# Reading the interface between a minibinder and a Fido domain

The binder covers a largely helical face of a Fido domain-containing protein from Pseudonocardiaceae. Nonpolar side chains form the middle of this surface, with charged and polar groups and stretches of loop around its rim.

Target sequence: MADWRYLTSAELIELSRPHGAGPVIKPEGLESAVAAPARTFGGDELYPDVADKAAALAYGVVKVHHPFMDGNKRTAAIGMLTFCYVNGFVPMITQSELVALIVLAARGDADQAAMAGFVRDRLS

Starting binder, 72 residues: MAALAEDLRRASLAEVFRVMGRILREEPGLDLAEVLRALMAPGAARPRTLRRVRRYVRRELAARRTGRPPRR

This is the structural model for those sequences.
């Protein structure tokens, strides 16, 4: 079992605060988004690599749960990159690429698997 | 400065986020992904971005030594 570093609800709140995001309006949704990367089924991880996990977090914030009143896109973007960094991966993604991906996810035009693929292709 | 996050526990992510937020407010033309990379993986950061980010980290550390919070 890999020794993953997961972000907490408190860390996601701290991530969002300096950029003017918040307040939390759906605390159960926030907990669900934060928990998603570690989710298992039948003892197997649903999201086994860093790209899958980072995408699960971001998609959970920006599309599925929308836990903040404002700033869900920015929080998802920063959270996705931070998840990679704290697990020892360097995402070589520009701001323009990141914004485009998050906007597509928010619109429903990119699914979680597409986000994971995008991240995976750019890991250093 | 490269080690801002390396020596720190979970609480130091909050410092990284605060410093990043300040940098982007004061220099809105900087690329968010490059700023975060300079803070989290300085070996992979562009030298110009790293130098700019290091100035903000030094200011943050200096402000903490005086007990005054940094200006917003």
């Amino acid at each position: 079992m890999a020794d993953w570093r997961y972000l907490t609800s408190a860390e996601l709140i701290e991530l969002s605060r300096p950029h003017g995001a918040g307040p939390v309006i759906k605390p159960e949704g926030l907990e669900s988004a934060v928990a998603a990367p570690a989710r298992t089924f039948g003892g197997d991880e649903l999201y086994p690599d860093v790209a899958d996990k980072a995408a699960a977090l971001a998609y959970g914030v920006v599309k599925v749960h929308h836990p903040f009143m404002d700033g869900n896109k920015r929080t998802a973007a920063i959270g996705m990159l931070t998840f990679c960094y704290v697990n020892g991966f360097v995402p070589m993604i520009t701001q323009s690429e990141l914004v485009a991906l998050i906007v597509l996810a928010a619109r429903g035009d990119a699914d979680q698997a597409a986000m994971a693929g995008f991240v995976r292709d750019r890991l250093s | 400065m490269a080690a801002l996050a390396e020596d720190l526990r979970r609480a130091s992510l909050a410092e990284v986020f605060r410093v990043m937020g300040r940098i982007l407010r004061e220099e809105p033309g900087l690329d968010l992904a490059e700023v975060l990379r300079a803070l989290m993986a300085p070996g992979a950061a562009r030298p110009r971005t790293l130098r700019r980010v290091r100035r903000y980290v030094r200011r943050e550390l200096a402000a903490r030594r005086t007990g005054r919070p940094p200006r917003r």

The structures and binding effects described here are a model's informed guesses, and none has been measured.

At the start, binder helix 2 lies along target E11, E14, L15, I78 and T82, while helix 3 crosses target L81 and Y85 and reaches Q95. Each candidate carries edits to the template, meaning the best binder so far, and is compared with it.

## Candidate 1: D31S

What happens when serine replaces the aspartate just before binder helix 3?

Prediction: D31S is expected to reduce affinity sharply. In the template, D31 rests against target Q95 and hydrogen-bonds to its backbone. The model cannot place the edited binder reliably. Serine is shorter and uncharged, so it may fail to hold this edge of the interface as aspartate does.

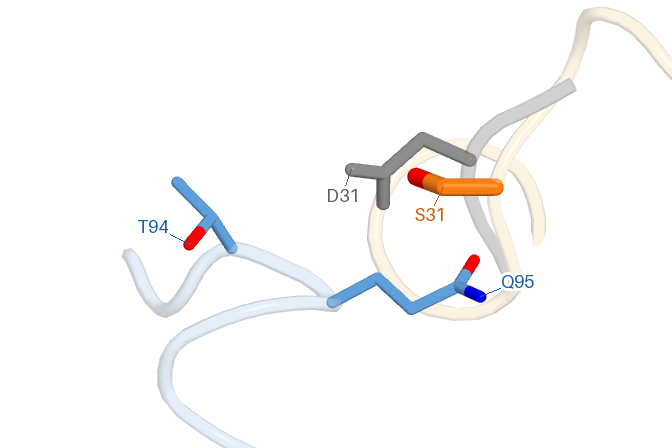
D31S is overlaid on the template's pose near target T94 and Q95, with the old side chain gray, the new one orange and target residues blue. Each close-up shows one of several predicted models, with close polar atoms joined by dashes; the description keeps to bonds found in a majority of the models.

## Candidate 2: G21Y/D31S

How does the same serine fare alongside a tyrosine in helix 2?

Prediction: The calculation strongly disfavors the pair. Binder G21 only grazes target P18 and H19, and tyrosine adds a large ring there, but no dependable complex emerges. Since D31S is a large predicted loss by itself, this says little about the tyrosine.

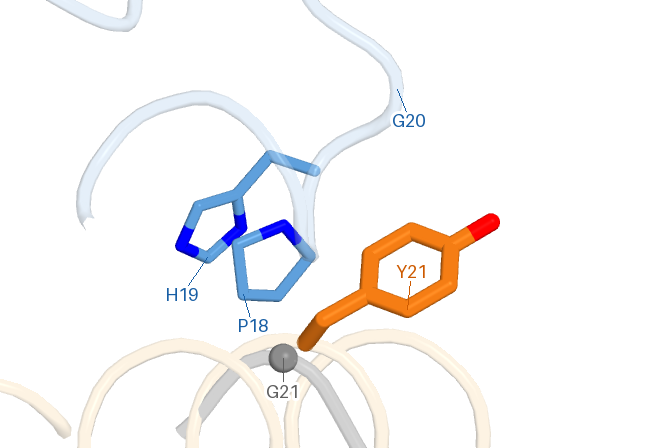
G21Y is superimposed on the template's pose beside target P18, H19 and G20.

## Candidate 3: G21Y/G29D

What if that tyrosine is paired with an aspartate in the loop after helix 2?

Prediction: This is a large predicted loss. Binder G29 has no lasting contact with the target, and the candidate's placement is uncertain. Glycine can adopt backbone angles that other residues find costly, so replacing it might distort the loop, but the effects of the two edits cannot be separated.

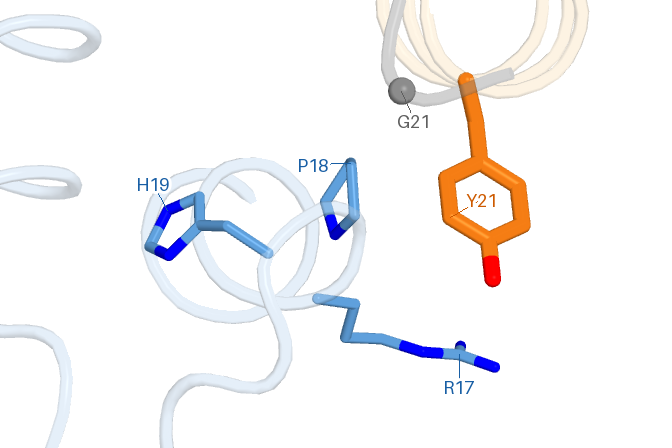
G21Y appears with target R17, P18 and H19.

## Candidate 4: L13F/L32V

What follows from enlarging a leucine in helix 2 and shortening one in helix 3?

Prediction: Affinity is expected to fall steeply. Binder L13 sits against target E11 and V86, while binder L32 touches target I78 and Q95 and hydrogen-bonds to Q95 through its own backbone. The candidate has no trustworthy binding position. Phenylalanine may crowd its site, or valine may leave a gap.

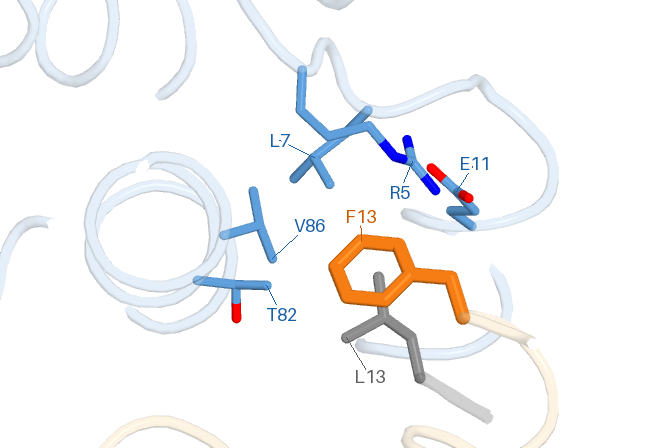
L13F is shown among target R5, L7, E11, T82 and V86.

## Candidate 5: F17P

How does proline do in place of the phenylalanine in helix 2?

Prediction: F17P is heavily disfavored by the calculation. Binder F17 covers target L15, I78 and T82 in the nonpolar middle of the site, and with proline the model finds no convincing fit. Proline removes the aromatic ring and lacks the backbone NH that a helix needs, so both packing and helix shape probably suffer.

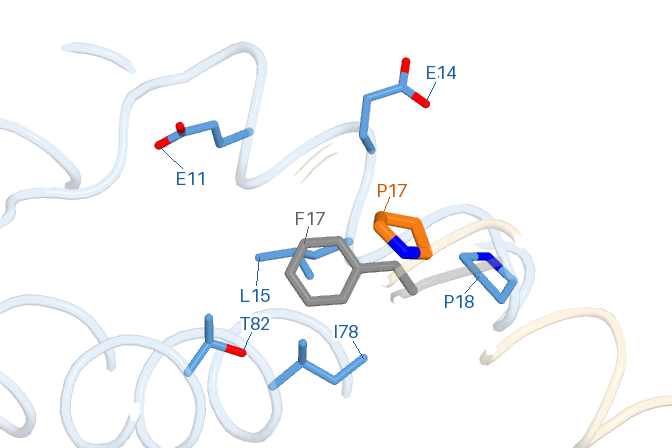
F17P is drawn with target E11, E14, L15, P18, I78 and T82.

## Candidate 6: F17L/L32R

What about leucine at that position, with arginine at the start of helix 3?

Prediction: The result is a large predicted loss. Leucine suits a helix but offers target L15, I78 and T82 less surface than binder F17 does. Arginine brings a charge to where binder L32 meets the nonpolar target I78. Either could explain why the model cannot settle on an arrangement.

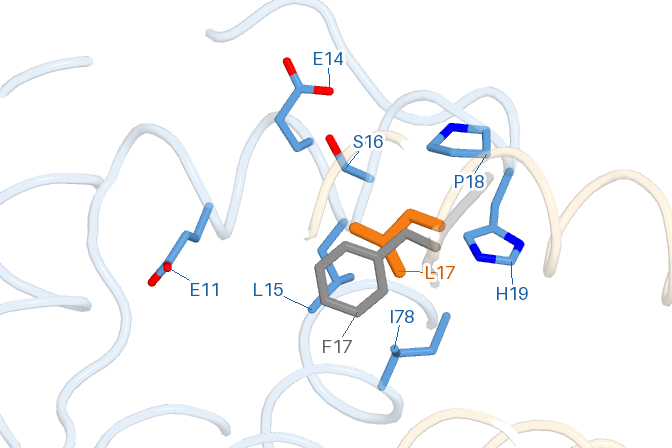
F17L is laid over the template's pose near target E11, E14, L15, P18 and I78.

## Candidate 7: R18N/R37K

What is the effect of exchanging two binder arginines for asparagine and lysine?

Prediction: These edits are expected to reduce affinity greatly. Binder R18 just brushes target P18. Binder R37 does much more, lying against target Y85 and M92 and hydrogen-bonding to Y85 and the backbone of P91 and I93. Lysine keeps the charge but lacks arginine's broad array of donors. That is a plausible, though unisolated, cause of the unreliable docking.

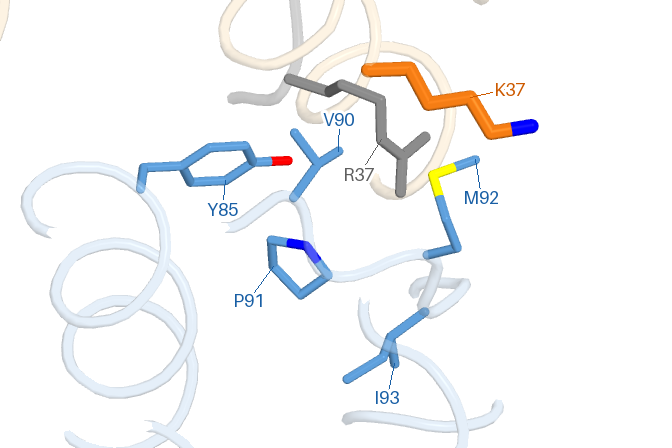
R37K is overlaid on the template's pose beside target Y85, V90, P91, M92 and I93.

## Candidate 8: G21Q/A41W

What happens when two very small binder residues become larger?

Prediction: The calculation disfavors this candidate by a wide margin. Binder G21 sits at the fringe, near target P18 and H19, and loop residue A41 rests on target Y85. No credible complex forms after the edits. Tryptophan may be too bulky for alanine's place, although the glutamine could also contribute.

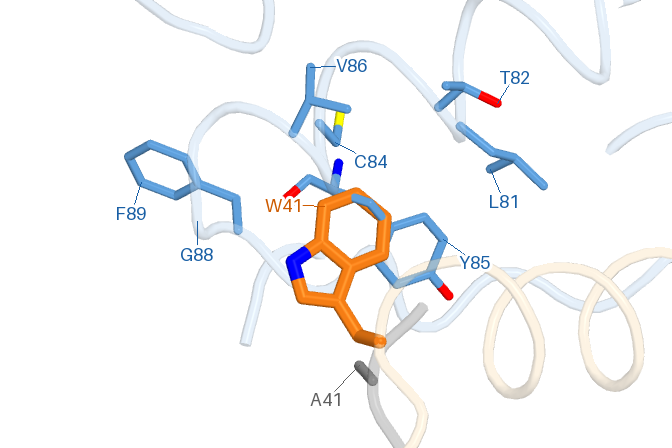
A41W is superimposed on the template's pose near target L81, T82, Y85 and V86.

## Candidate 9: A33S/R37Y

How does helix 3 respond to a serine and a tyrosine one turn apart?

Prediction: A steep drop in affinity is expected. Binder A33 touches target T94, and serine makes that spot more polar. Tyrosine is unlikely to reproduce the bonds from binder R37 to the target backbone at P91 and I93. The binding position is again unresolved, which fits a need for arginine without proving it.

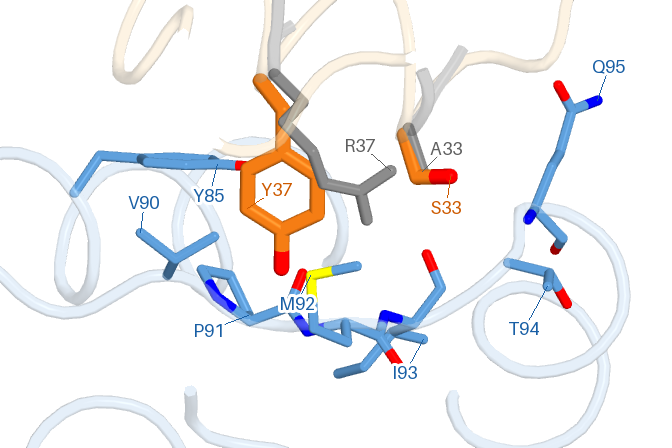
R37Y and A33S are laid over the template's pose along target Y85 and V90 through Q95.

## Candidate 10: L24H/D31S

What does histidine in helix 2 do in combination with serine at binder position 31?

Prediction: The pair is a large predicted loss. Binder L24 makes only glancing contact with target H19, while D31 bonds to the backbone of target Q95. The model cannot dock this candidate with assurance. D31S alone is enough for that result, so the histidine's effect is unknown.

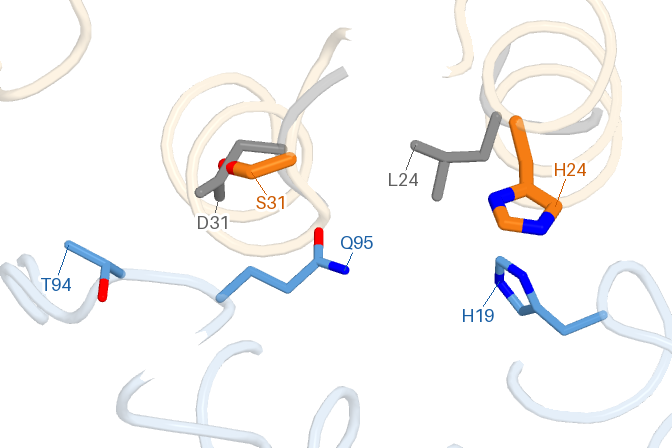
L24H and D31S are overlaid on the template's pose with target H19, T94 and Q95.

## Candidate 11: D31L/M40V

What comes of placing branched nonpolar residues at both ends of helix 3?

Prediction: This combination is strongly disfavored by the calculation, which yields no reliable placement. Leucine's side chain cannot hydrogen-bond to target Q95 as binder D31 does. Valine has less reach than binder M40, which lies on target Y85, and is less suited to a helix. Both edits may be costly.

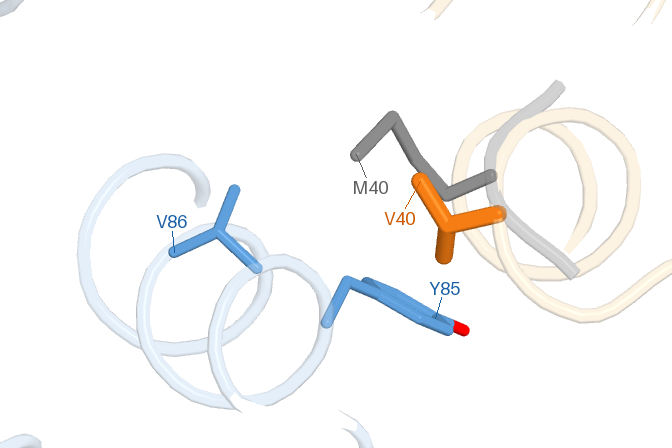
M40V is superimposed on the template's pose next to target Y85 and V86.

## Candidate 12: A2T/A33V

What if alanines in helices 1 and 3 become threonine and valine?

Prediction: The edits are expected to enhance affinity. Binder position 2 has no persistent target contact before or after. At position 33, alanine's contact with target T94 gives way to valine's contacts with L81 and Q95. Better nonpolar filling is the likelier explanation, though A33V is not tested alone.

Binder D31 loses its hydrogen bond to the Q95 backbone here, so that bond is evidently dispensable in this setting and may not fully explain the D31S result. A2T/A33V becomes the template.

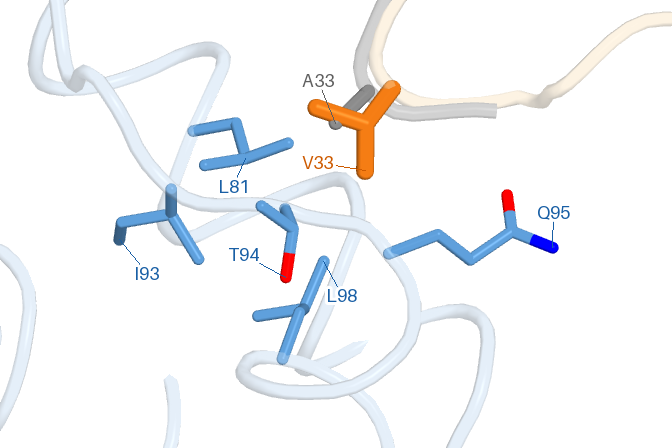
A33V is shown with target L81, I93, T94, Q95 and L98.

## Candidate 13: L13P/A44T

How do proline in helix 2 and threonine in the loop after helix 3 affect the new template?

Prediction: They bring a large predicted loss. In this template, binder L13 contacts target E11, T82 and V86, whereas A44 only skims target V90. The edited binder finds no dependable position. Proline is the stronger suspect, since it shortens a well-placed side chain and can disturb the helix.

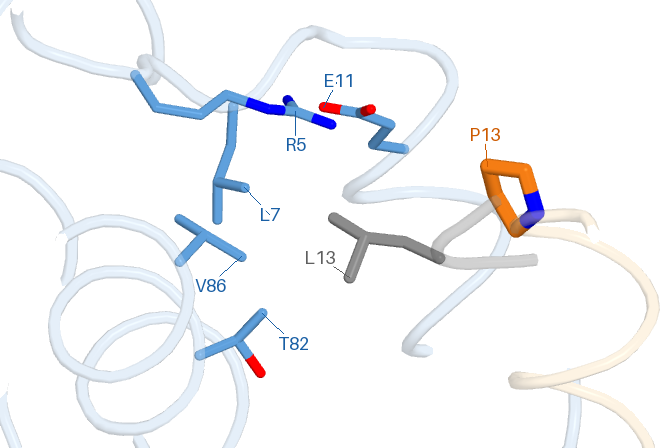
L13P is laid over the template's pose among target R5, L7, E11, T82 and V86.

## Candidate 14: M40F

What does phenylalanine do in place of the methionine at the end of helix 3?

Prediction: M40F is favored by the calculation. Methionine contacts target Y85, and phenylalanine keeps that contact while extending to T82. Binder L36 and R37 stop leaning on Y85, yet the balance is positive. A broad, rigid ring probably covers this patch better than a flexible chain. As the sole edit, M40F earns the credit and joins the template.

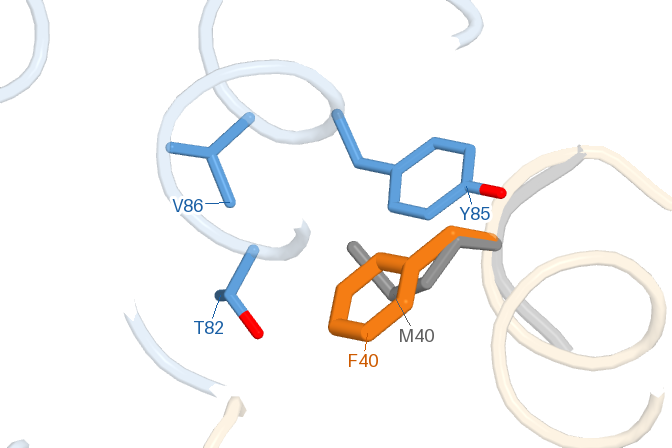
M40F appears beside target T82, Y85 and V86.

## Candidate 15: G21Y/R59E

How does tyrosine at binder position 21 fare on this template, together with a charge reversal in helix 4?

Prediction: This pair is a predicted gain. Where glycine only grazes target P18, tyrosine lies against L15, P18 and R74 and hydrogen-bonds to R74 and the L15 backbone. A ring tipped with a hydroxyl suits such a partly nonpolar, partly polar site. Elsewhere, binder L13 picks up contacts with target R5 and T82, and F40 with V86, while A41 loses touch with V90.

Binder position 59 stays clear of the target, so the tyrosine probably drives the gain, though it is not isolated. Its earlier losses may reflect its partner edits or the older template. Both edits are carried forward.

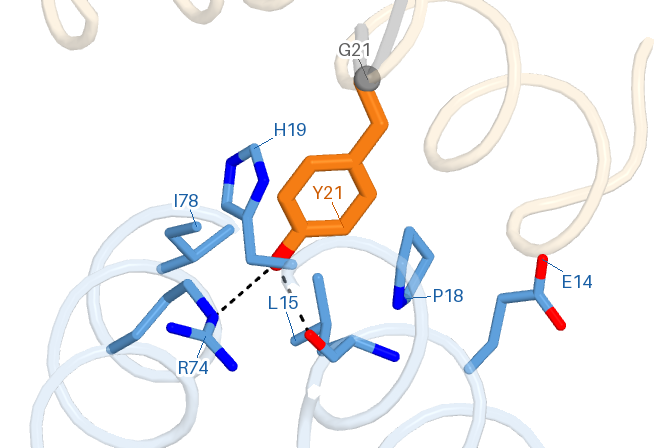
G21Y is drawn among target E14, L15, P18, H19, R74 and I78.

## Candidate 16: L32W/F40L

What happens when one end of helix 3 gains a ring and the other gives one up?

Prediction: L32W/F40L is expected to reduce affinity. Tryptophan keeps binder L32's contact with target I78 and its backbone bond to Q95, and adds contacts with A77, Q95 and L98. Leucine at binder position 40 retains target T82 and Y85 but loses V86.

Binder V33 and L36 gain contact with target L81 and Y85, respectively, but Y21 loses its hydrogen bond to target R74, and R37 its bond to the P91 backbone. The binder may be shifting at the expense of these bonds, though neither edit can be blamed alone. The template is unchanged.

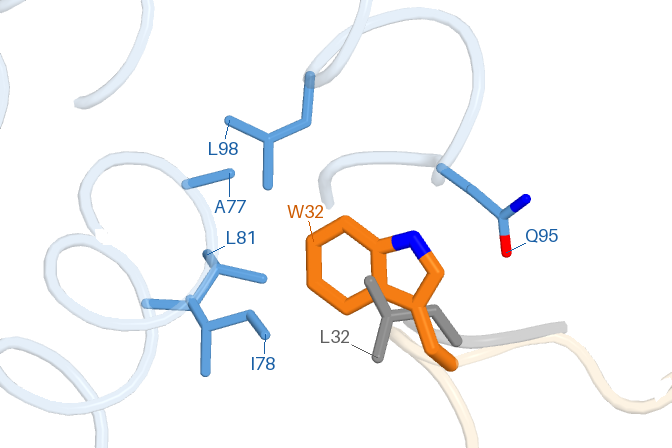
L32W is shown with target A77, I78, L81, Q95 and L98.

## The resulting design

The best design is candidate 15, which carries A2T/G21Y/A33V/M40F/R59E. The calculation favors it far above the starting binder and models its interface with confidence.

Final binder: MTALAEDLRRASLAEVFRVMYRILREEPGLDLVEVLRALFAPGAARPRTLRRVRRYVREELAARRTGRPPRR

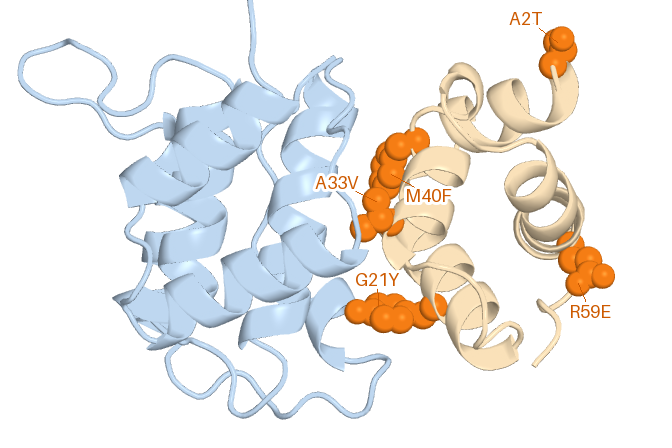
The whole final complex is shown with the target pale blue, the binder pale orange and side chains that differ from the start as orange spheres.

## What this target wants from a binder

The predictions favor a nonpolar core of well-fitted side chains. On binder helix 2, L13 meets target R5, E11, T82 and V86, F17 covers E11, E14, L15 and T82, and M20 touches I78. On helix 3, L32 and L36 cover target I78 and L81, and V33 lies against I93 and Q95. The clearest single gain is an aromatic ring at binder position 40, over target T82, Y85 and V86.

At the rim, the favored design supplies polar partners. Binder Y21 bonds to target R74 and the L15 backbone, R18 forms a salt bridge with target E14, and R37 bonds to the target backbone at P91. Binder D31 and the backbone of L32 hold the edge at target Q95.

The calculations argue most directly against serine at binder position 31 and proline at 17. Paired edits also suggest avoiding other replacements of L13, F17, L32 and R37, smaller side chains at 40 and great bulk at 41. Extra contact is not enough for a predicted gain, so check that existing packing and hydrogen bonds survive around it.